# Designing a minibinder for a peptidase inhibitor of family I36

An exposed β-strand offers a binder backbone hydrogen bonds, but water satisfies those groups too, so the side chains must make pairing worthwhile. On this target, a family I36 peptidase inhibitor from Actinomycetes, that meant accommodating arginines right beside aliphatic and aromatic side chains.

Target sequence: MASLAIPACASGWLCLWEDANGGGRRLIFQSEGWQSLVPYGFERKTSSWRNNQPCSDAAILGDGAGGVLNLGDCAYGASMGSWDNRAVDVGA

Starting binder, 71 residues: GALVLIIKDYEKMSDKDRKELIKKALQNAAALGAVAAIIEYNGFTDIYPVEKGMKPAPKSLSKFDVEPRVQ

Predicted complex (target, then binder):
């Protein structure tokens, strides 16, 4: 089995990954809206991301305690520092 | 629950066919009351939430060589 090769994230998508550098399961949001990550088994799992939504649309992760992280439009995070495994909801 | 589709040749499909499959998978998932469609291929797992406003509609998947499963 080939290893994970690509942190690709198609145009229009917000992609969250379970491991750093686009590793593990990928959770893909295609439209705007605030929602919990809990139904998808992704609460406190996100370790990398790519925001390939239209370039005026930032996304936001929340930690359930008032903390927020902006995910800049047309940007990516191969690791998340203090936000690693922290997010419980998302505003895409 | 989730609708899981196991797809051997997903990477060989055109971009158009993959997008169509994802859309139909979400419509089927919504019709089943599932919260997500999950596509598994070549050891990868892609999770697509059934997002607010998605139209529930059972759609044929017979065009695609898929192994469907409900979790």
């Amino acid at each position: 089995m080939a290893s994970l090769a690509i942190p690709a994230c198609a145009s229009g998508w917000l992609c969250l990954w379970e491991d750093a550098n686009g590793g593990g399961r990928r959770l893909i949001f295609q439209s705007e809206g605030w929602q919990s990550l809990v139904p998808y088994g992704f609460e406190r799992k996100t370790s990398s991301w790519r925001n390939n939504q239209p370039c005026s649309d930032a996304a936001i992760l929340g930690d359930g305690a008032g903390g927020v992280l902006n995910l800049g439009d047309c940007a990516y995070g191969a690791s998340m520092g203090s936000w690693d495994n922290r997010a419980v909801d998302v505003g895409a | 629950g989730a609708l899981v589709l196991i797809i051997k040749d997903y990477e060989k499909m055109s971009d158009k066919d993959r997008k169509e499959l994802i859309k139909k998978a979400l419509q089927n998932a919504a019709a089943l009351g599932a919260v997500a469609a999950i596509i598994e291929y070549n050891g990868f797992t892609d999770i697509y939430p059934v997002e607010k406003g998605m139209k529930p509609a059972p759609k044929s998947l017979s065009k695609f060589d898929v192994e469907p499963r409900v979790q």

All structures and binding outcomes here were predicted, with no affinity measurements behind them.

In the starting model, the binder's third strand paired with the target, Thr45 and Ile47 making backbone hydrogen bonds to target Arg26 and Ile28. Binder Ile22 lay against target Trp13, and binder Val35 and Ala36 against target Tyr40. Every mutation was in the binder, and each mutant was compared with its parent, the best design up to that point.

## p.Asp46Gln

Asp46, in the third strand, formed a salt bridge with target Arg26 and rested against Ile28. The binder with p.Asp46Gln was predicted to be a far weaker hit than the parent. No reliable complex emerged. Glutamine is longer and uncharged, and either difference could have spoiled the pairing with arginine.

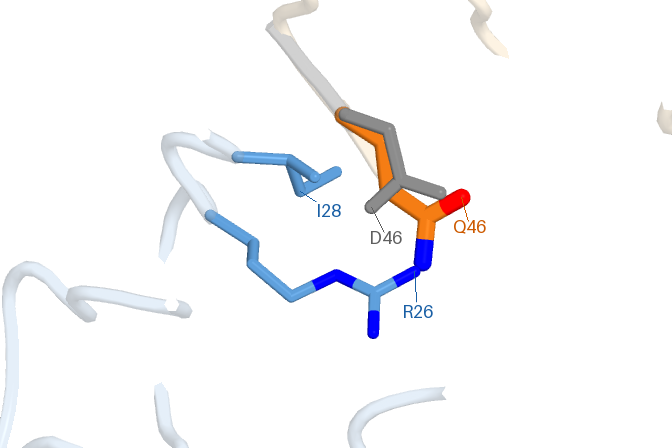
The p.Asp46Gln mutant overlaid on the parent's pose near target Arg26 and Ile28, with the old side chain gray, the new one orange and target residues blue. The close-ups each come from a single predicted structure, whose polar contacts are dashed; some don't hold up in repeat predictions, and the text doesn't count them.

## p.Asn42Gln

Asn42 sat in a loop without persistent target contact. As for p.Asn42Gln, the binder ended up with about the same predicted binding, and the parent was retained. Gln42 also stayed clear of the target, so the extra methylene probably mattered little.

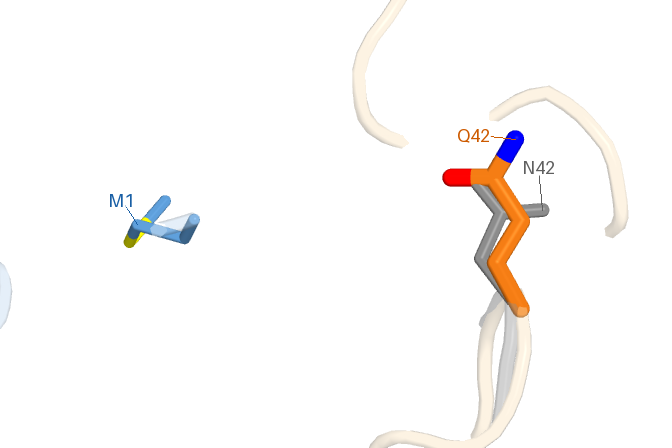
The p.Asn42Gln mutation, with target Met1.

## p.Ala2Ser, p.Ile39Phe and p.Phe44Glu

Ala2, Ile39 and Phe44 lay in the first, second and third strands, none in steady contact with the target. In terms of predicted binding, these mutations made the binder superior to the parent, and all three were carried forward. The new residues made no lasting contacts either. An effect on the binder's own sheet was possible, but contacts did not explain the gain, and no single mutation could be credited.

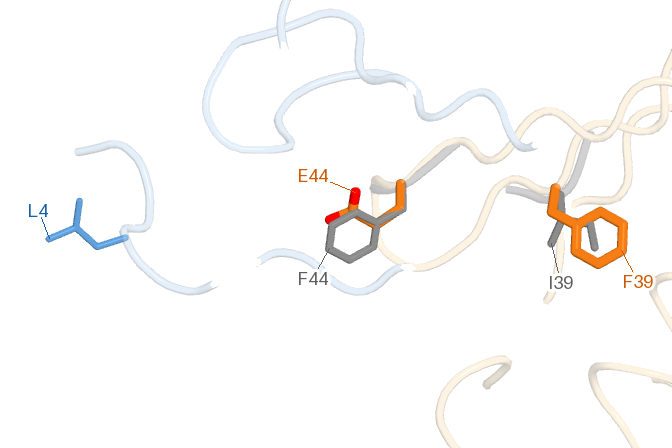
The p.Phe44Glu and p.Ile39Phe mutations, with target Leu4.

## p.Ala36Glu, p.Tyr48Asp and p.Glu51Ala

Ala36 touched target Tyr40, Tyr48 lay against Trp13 and Ile28, and Glu51, in a loop, hydrogen-bonded to Gln30 and Ser31. This mutant's predicted binding greatly underperformed the parent's. Its placement was uncertain. Introducing charges at nonpolar contacts and removing a hydrogen-bonding side chain could each have contributed.

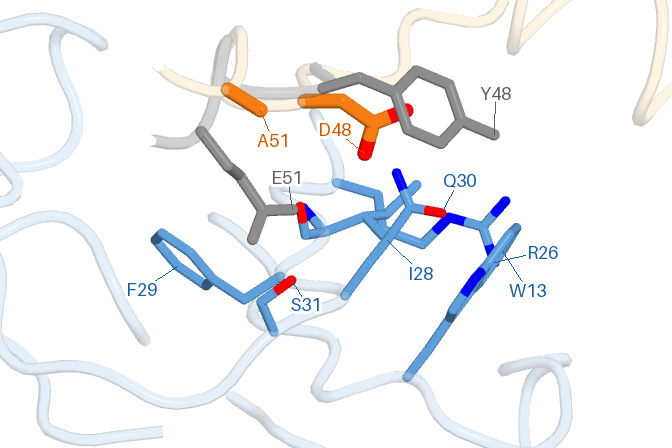
The p.Glu51Ala and p.Tyr48Asp mutations in the parent's pose, near target Trp13, Ile28, Gln30 and Ser31.

## p.Pro49Arg

Pro49, in the third strand, nestled against target Leu27, Phe29 and Tyr40. The binder with p.Pro49Arg was a much weaker predicted hit than the parent. Arg49 still touched Phe29 and Tyr40, reached Gln35, and hydrogen-bonded to Ser31 and, backbone to backbone, to Ile28. However, the Leu27 contact disappeared, as did binder Glu51's bond to the Ser31 backbone. The added polar contacts apparently could not replace proline's compact fit.

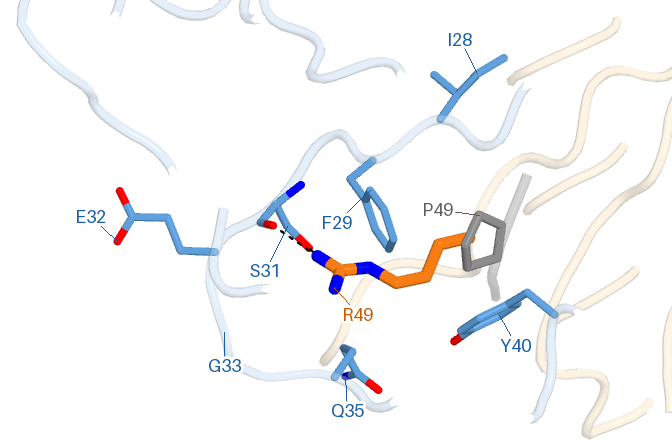
The p.Pro49Arg mutation among target Ile28, Phe29, Ser31, Gln35 and Tyr40.

## p.Ile22Thr, p.Tyr41Trp and p.Pro49Leu

Ile22, in the first helix, met target Trp13, while Tyr41 grazed Arg26 and Pro49 occupied its hydrophobic patch. With these mutations, the binder ended up binding far worse in the prediction. No dependable arrangement was found. Leucine preserved nonpolar character but not proline's ring; threonine's polarity or tryptophan's bulk might equally have been responsible.

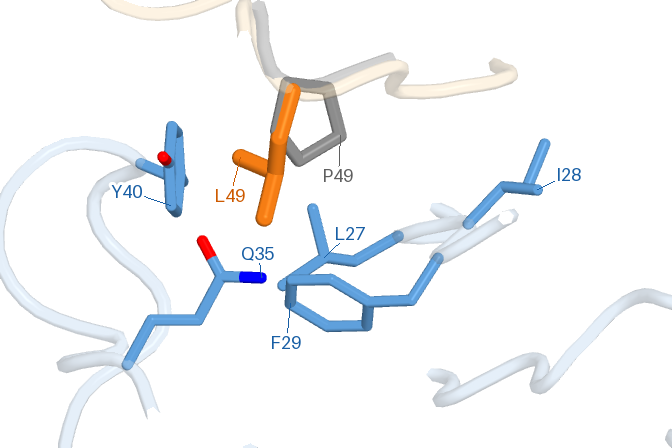
The p.Pro49Leu mutation in the parent's pose, beside target Leu27, Phe29 and Tyr40.

## p.Glu51Val

Glu51 lay along target Gln30 and Ser31, hydrogen-bonding to their backbone. In terms of modelled binding, p.Glu51Val made the binder markedly inferior to the parent. Val51 merely brushed Ser31. A short hydrocarbon side chain cannot accept hydrogen bonds, so this end of the interface probably lost an anchor.

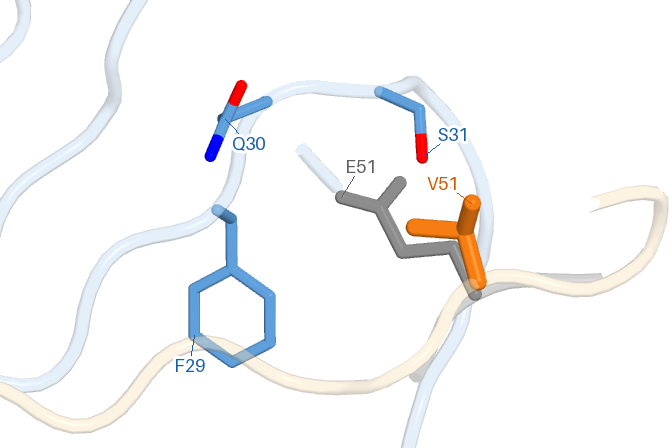
The p.Glu51Val mutation beside target Phe29, Gln30 and Ser31.

## p.Ile22Lys, p.Thr45Gln and p.Tyr48Val

Ile22 and Tyr48 both contacted target Trp13, Tyr48 also met Ile28, and Thr45 leaned on Arg25 while pairing with Arg26. This mutant's computed binding fell far short of the parent's. Its position on the target was unreliable. A charged lysine and a small valine may have covered Trp13 poorly, and glutamine favors strands less than threonine does.

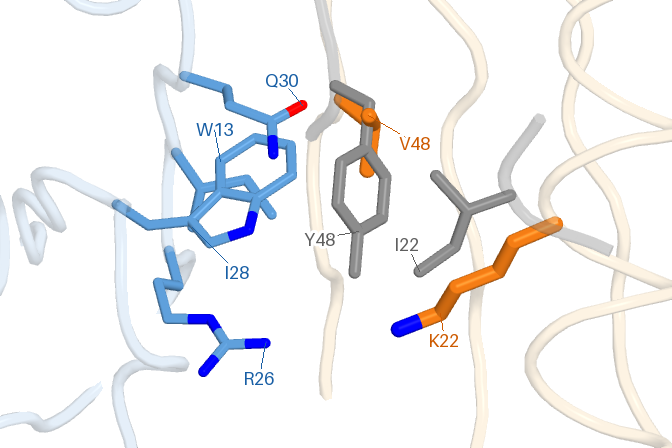
The p.Tyr48Val and p.Ile22Lys mutations near target Trp13 and Ile28.

## p.Leu26Phe, p.Asp46Leu and p.Ile47Val

Binder Leu26, in the first helix, skimmed target Gln30. Asp46 held the salt bridge, and Ile47 sat against target Leu27 and Phe42. The binder with these mutations was predicted to be a much weaker hit. No trustworthy complex resulted. Leucine could not form the salt bridge and valine offered less nonpolar surface, though the mutations' separate effects remained unknown.

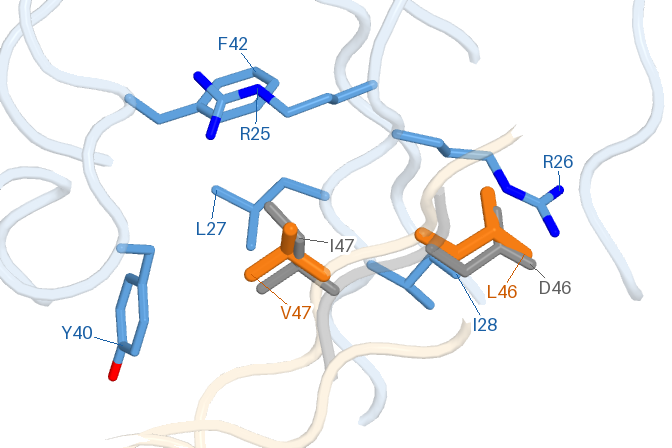
The p.Ile47Val and p.Asp46Leu mutations in the parent's pose, near target Arg26, Leu27, Ile28 and Phe42.

## p.Ile22Trp, p.Thr45Asn and p.Asp46Gly

Ile22 touched target Trp13, while Thr45 and Asp46 engaged Arg25, Arg26 and Ile28. As for these mutations, the binder ended up with far worse predicted binding. The model did not settle on a placement. Asparagine and glycine are poor strand formers and may have loosened the pairing strand, besides removing the carboxylate. Tryptophan's effect could not be separated.

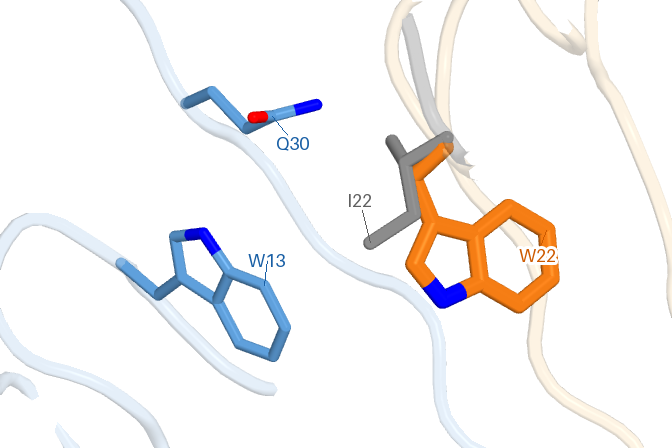
The p.Ile22Trp mutation in the parent's pose, beside target Trp13 and Gln30.

## p.Tyr48Trp

Tyr48 laid its ring against target Trp13 and Ile28. In terms of expected binding, p.Tyr48Trp left the binder greatly inferior to the parent. Trp48 kept both partners, but binder Glu51 lost its hydrogen bond to the Ser31 backbone. The larger ring may have shifted the interface, which suggested that aromatic character alone was insufficient.

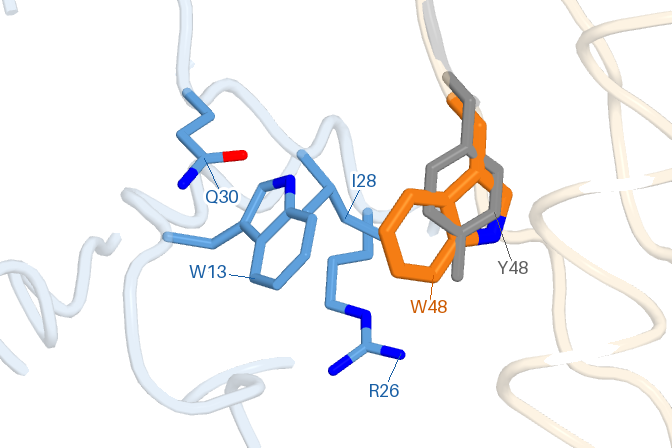
The p.Tyr48Trp mutation near target Trp13, Arg26, Ile28 and Gln30.

## p.Met54Glu

Met54 lay in a loop with no sustained target contact. The p.Met54Glu mutant's predicted binding outperformed the parent's, and it became the new parent. Glu54 did not engage the target either, so contacts offered no explanation. Glutamate may simply have suited the loop better, if that position faced water.

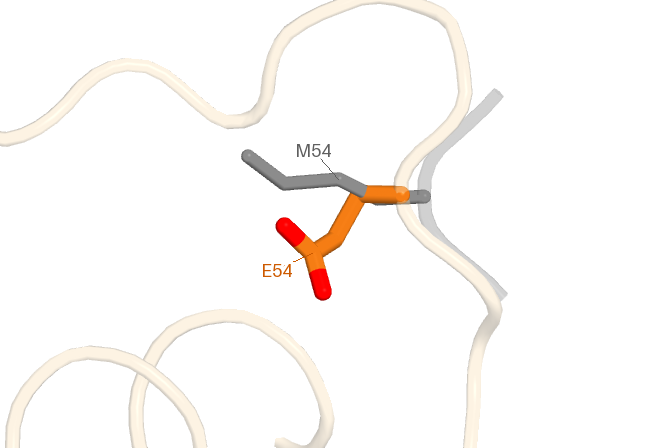
The p.Met54Glu mutation, with no target residue near enough to draw.

## p.Ile22Ala, p.Glu44Asp and p.Tyr48Lys

Ile22 and Tyr48 shared target Trp13, Tyr48 also touched Ile28, and Glu44 made only glancing contact with Gly24. The binder with these mutations was a far weaker computed hit than the parent. Its binding geometry was uncertain. Reduced nonpolar cover for Trp13 was a plausible cause, although no mutation was tested alone.

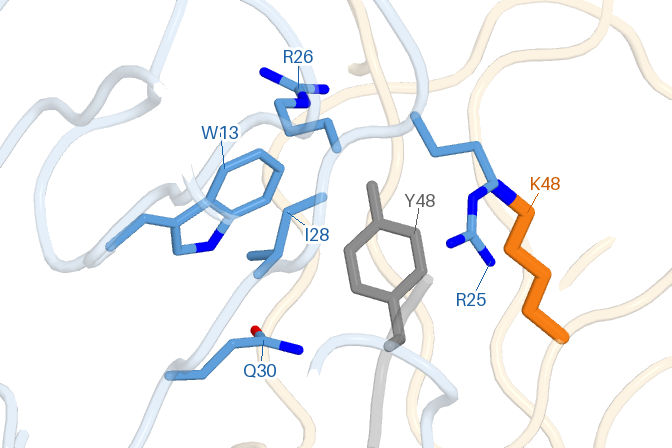
The p.Tyr48Lys mutation in the parent's pose, near target Trp13, Arg26 and Ile28.

## p.Ala36Glu, p.Asp46Thr and p.Pro49Ile

Ala36 and Pro49 both met target Tyr40, with Pro49 also against Leu27 and Phe29, and Asp46 paired with Arg26. With this combination, the binder ended up binding much worse in the model. No convincing complex formed. Threonine and isoleucine favor strands, but that apparently could not offset some mix of the lost salt bridge, lost proline and new charge beside Tyr40.

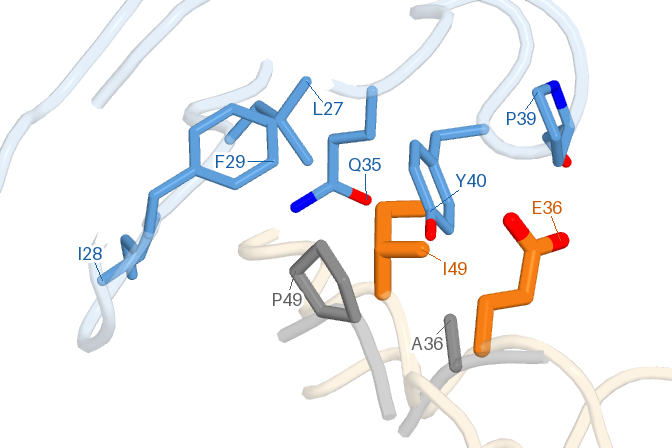
The p.Pro49Ile and p.Ala36Glu mutations in the parent's pose, near target Leu27, Phe29, Pro39 and Tyr40.

## p.Asp46Glu

Asp46 set its short acidic side chain against target Arg26 and Ile28. In terms of predicted binding, p.Asp46Glu made the binder far inferior to the parent. Glu46 retained the salt bridge and the Ile28 contact, and also lay along Arg26, so no missing contact explained the drop. Since the equally long glutamine also fared badly, length probably mattered here, and charge alone was not enough.

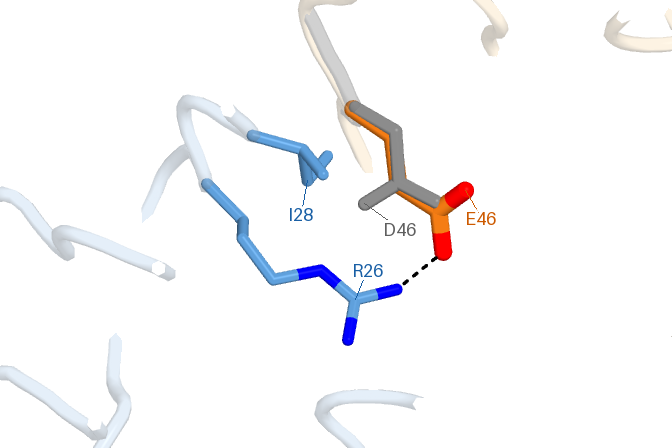
The p.Asp46Glu mutation beside target Arg26 and Ile28.

## p.Tyr41Lys, p.Glu44His and p.Glu51Tyr

Tyr41 and Glu44 lightly touched target Arg26 and Gly24, respectively. Glu51 rested against Phe29, Gln30 and Ser31, bonding to the backbone of the latter two. This mutant's predicted binding greatly underperformed the parent's. No secure placement emerged. Losing the Glu51 carboxylate was a likely contributor, as with valine, and lysine near Arg26 may have added repulsion.

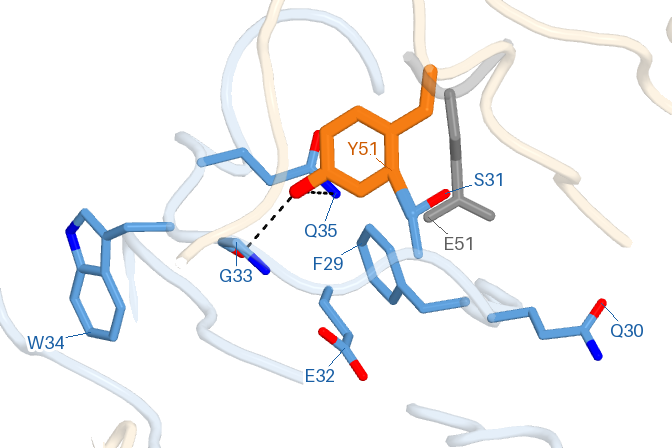
The p.Glu51Tyr mutation in the parent's pose, near target Phe29, Gln30 and Ser31.

## The best design and what the target asked of it

The best design carried p.Ala2Ser, p.Ile39Phe, p.Phe44Glu and p.Met54Glu. It was predicted to bind far better than the starting binder, through a confidently modelled and nearly unchanged interface.

Final binder: GSLVLIIKDYEKMSDKDRKELIKKALQNAAALGAVAAIFEYNGETDIYPVEKGEKPAPKSLSKFDVEPRVQ

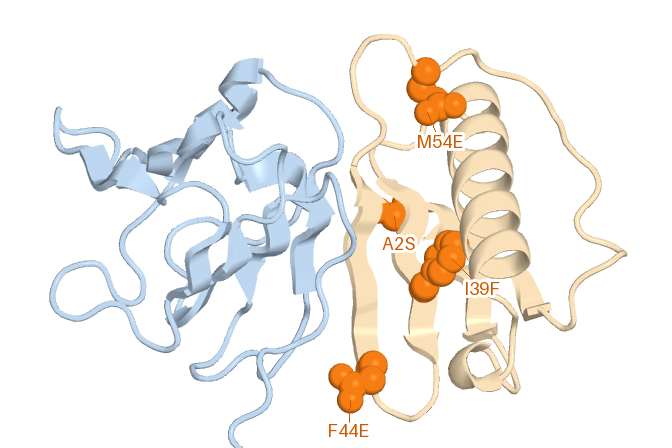
The final complex, with the target pale blue, the binder pale orange and side chains that differ from the start as orange spheres.

The predictions favored keeping binder Thr45 to Pro49 paired along the target's strand. Single mutations supported a short carboxylate at position 46 for target Arg26, tyrosine at 48 for Trp13 and Ile28, compact proline at 49 for Leu27, Phe29 and Tyr40, and glutamate at 51 for the Gln30 and Ser31 backbone.

Support was weaker for binder Ile22 against Trp13, small Ala36 against Tyr40, and β-branched Thr45 and Ile47 in the paired strand, because these changed only in combinations. Val35 was never varied.

The predictions disfavored lengthening Asp46, enlarging Tyr48, putting a long charged residue at 49 or removing the carboxylate at 51, and even conservative swaps at 46 and 48 were costly. The predicted gains came from positions without steady target contact, while the contacting side chains stayed as they were.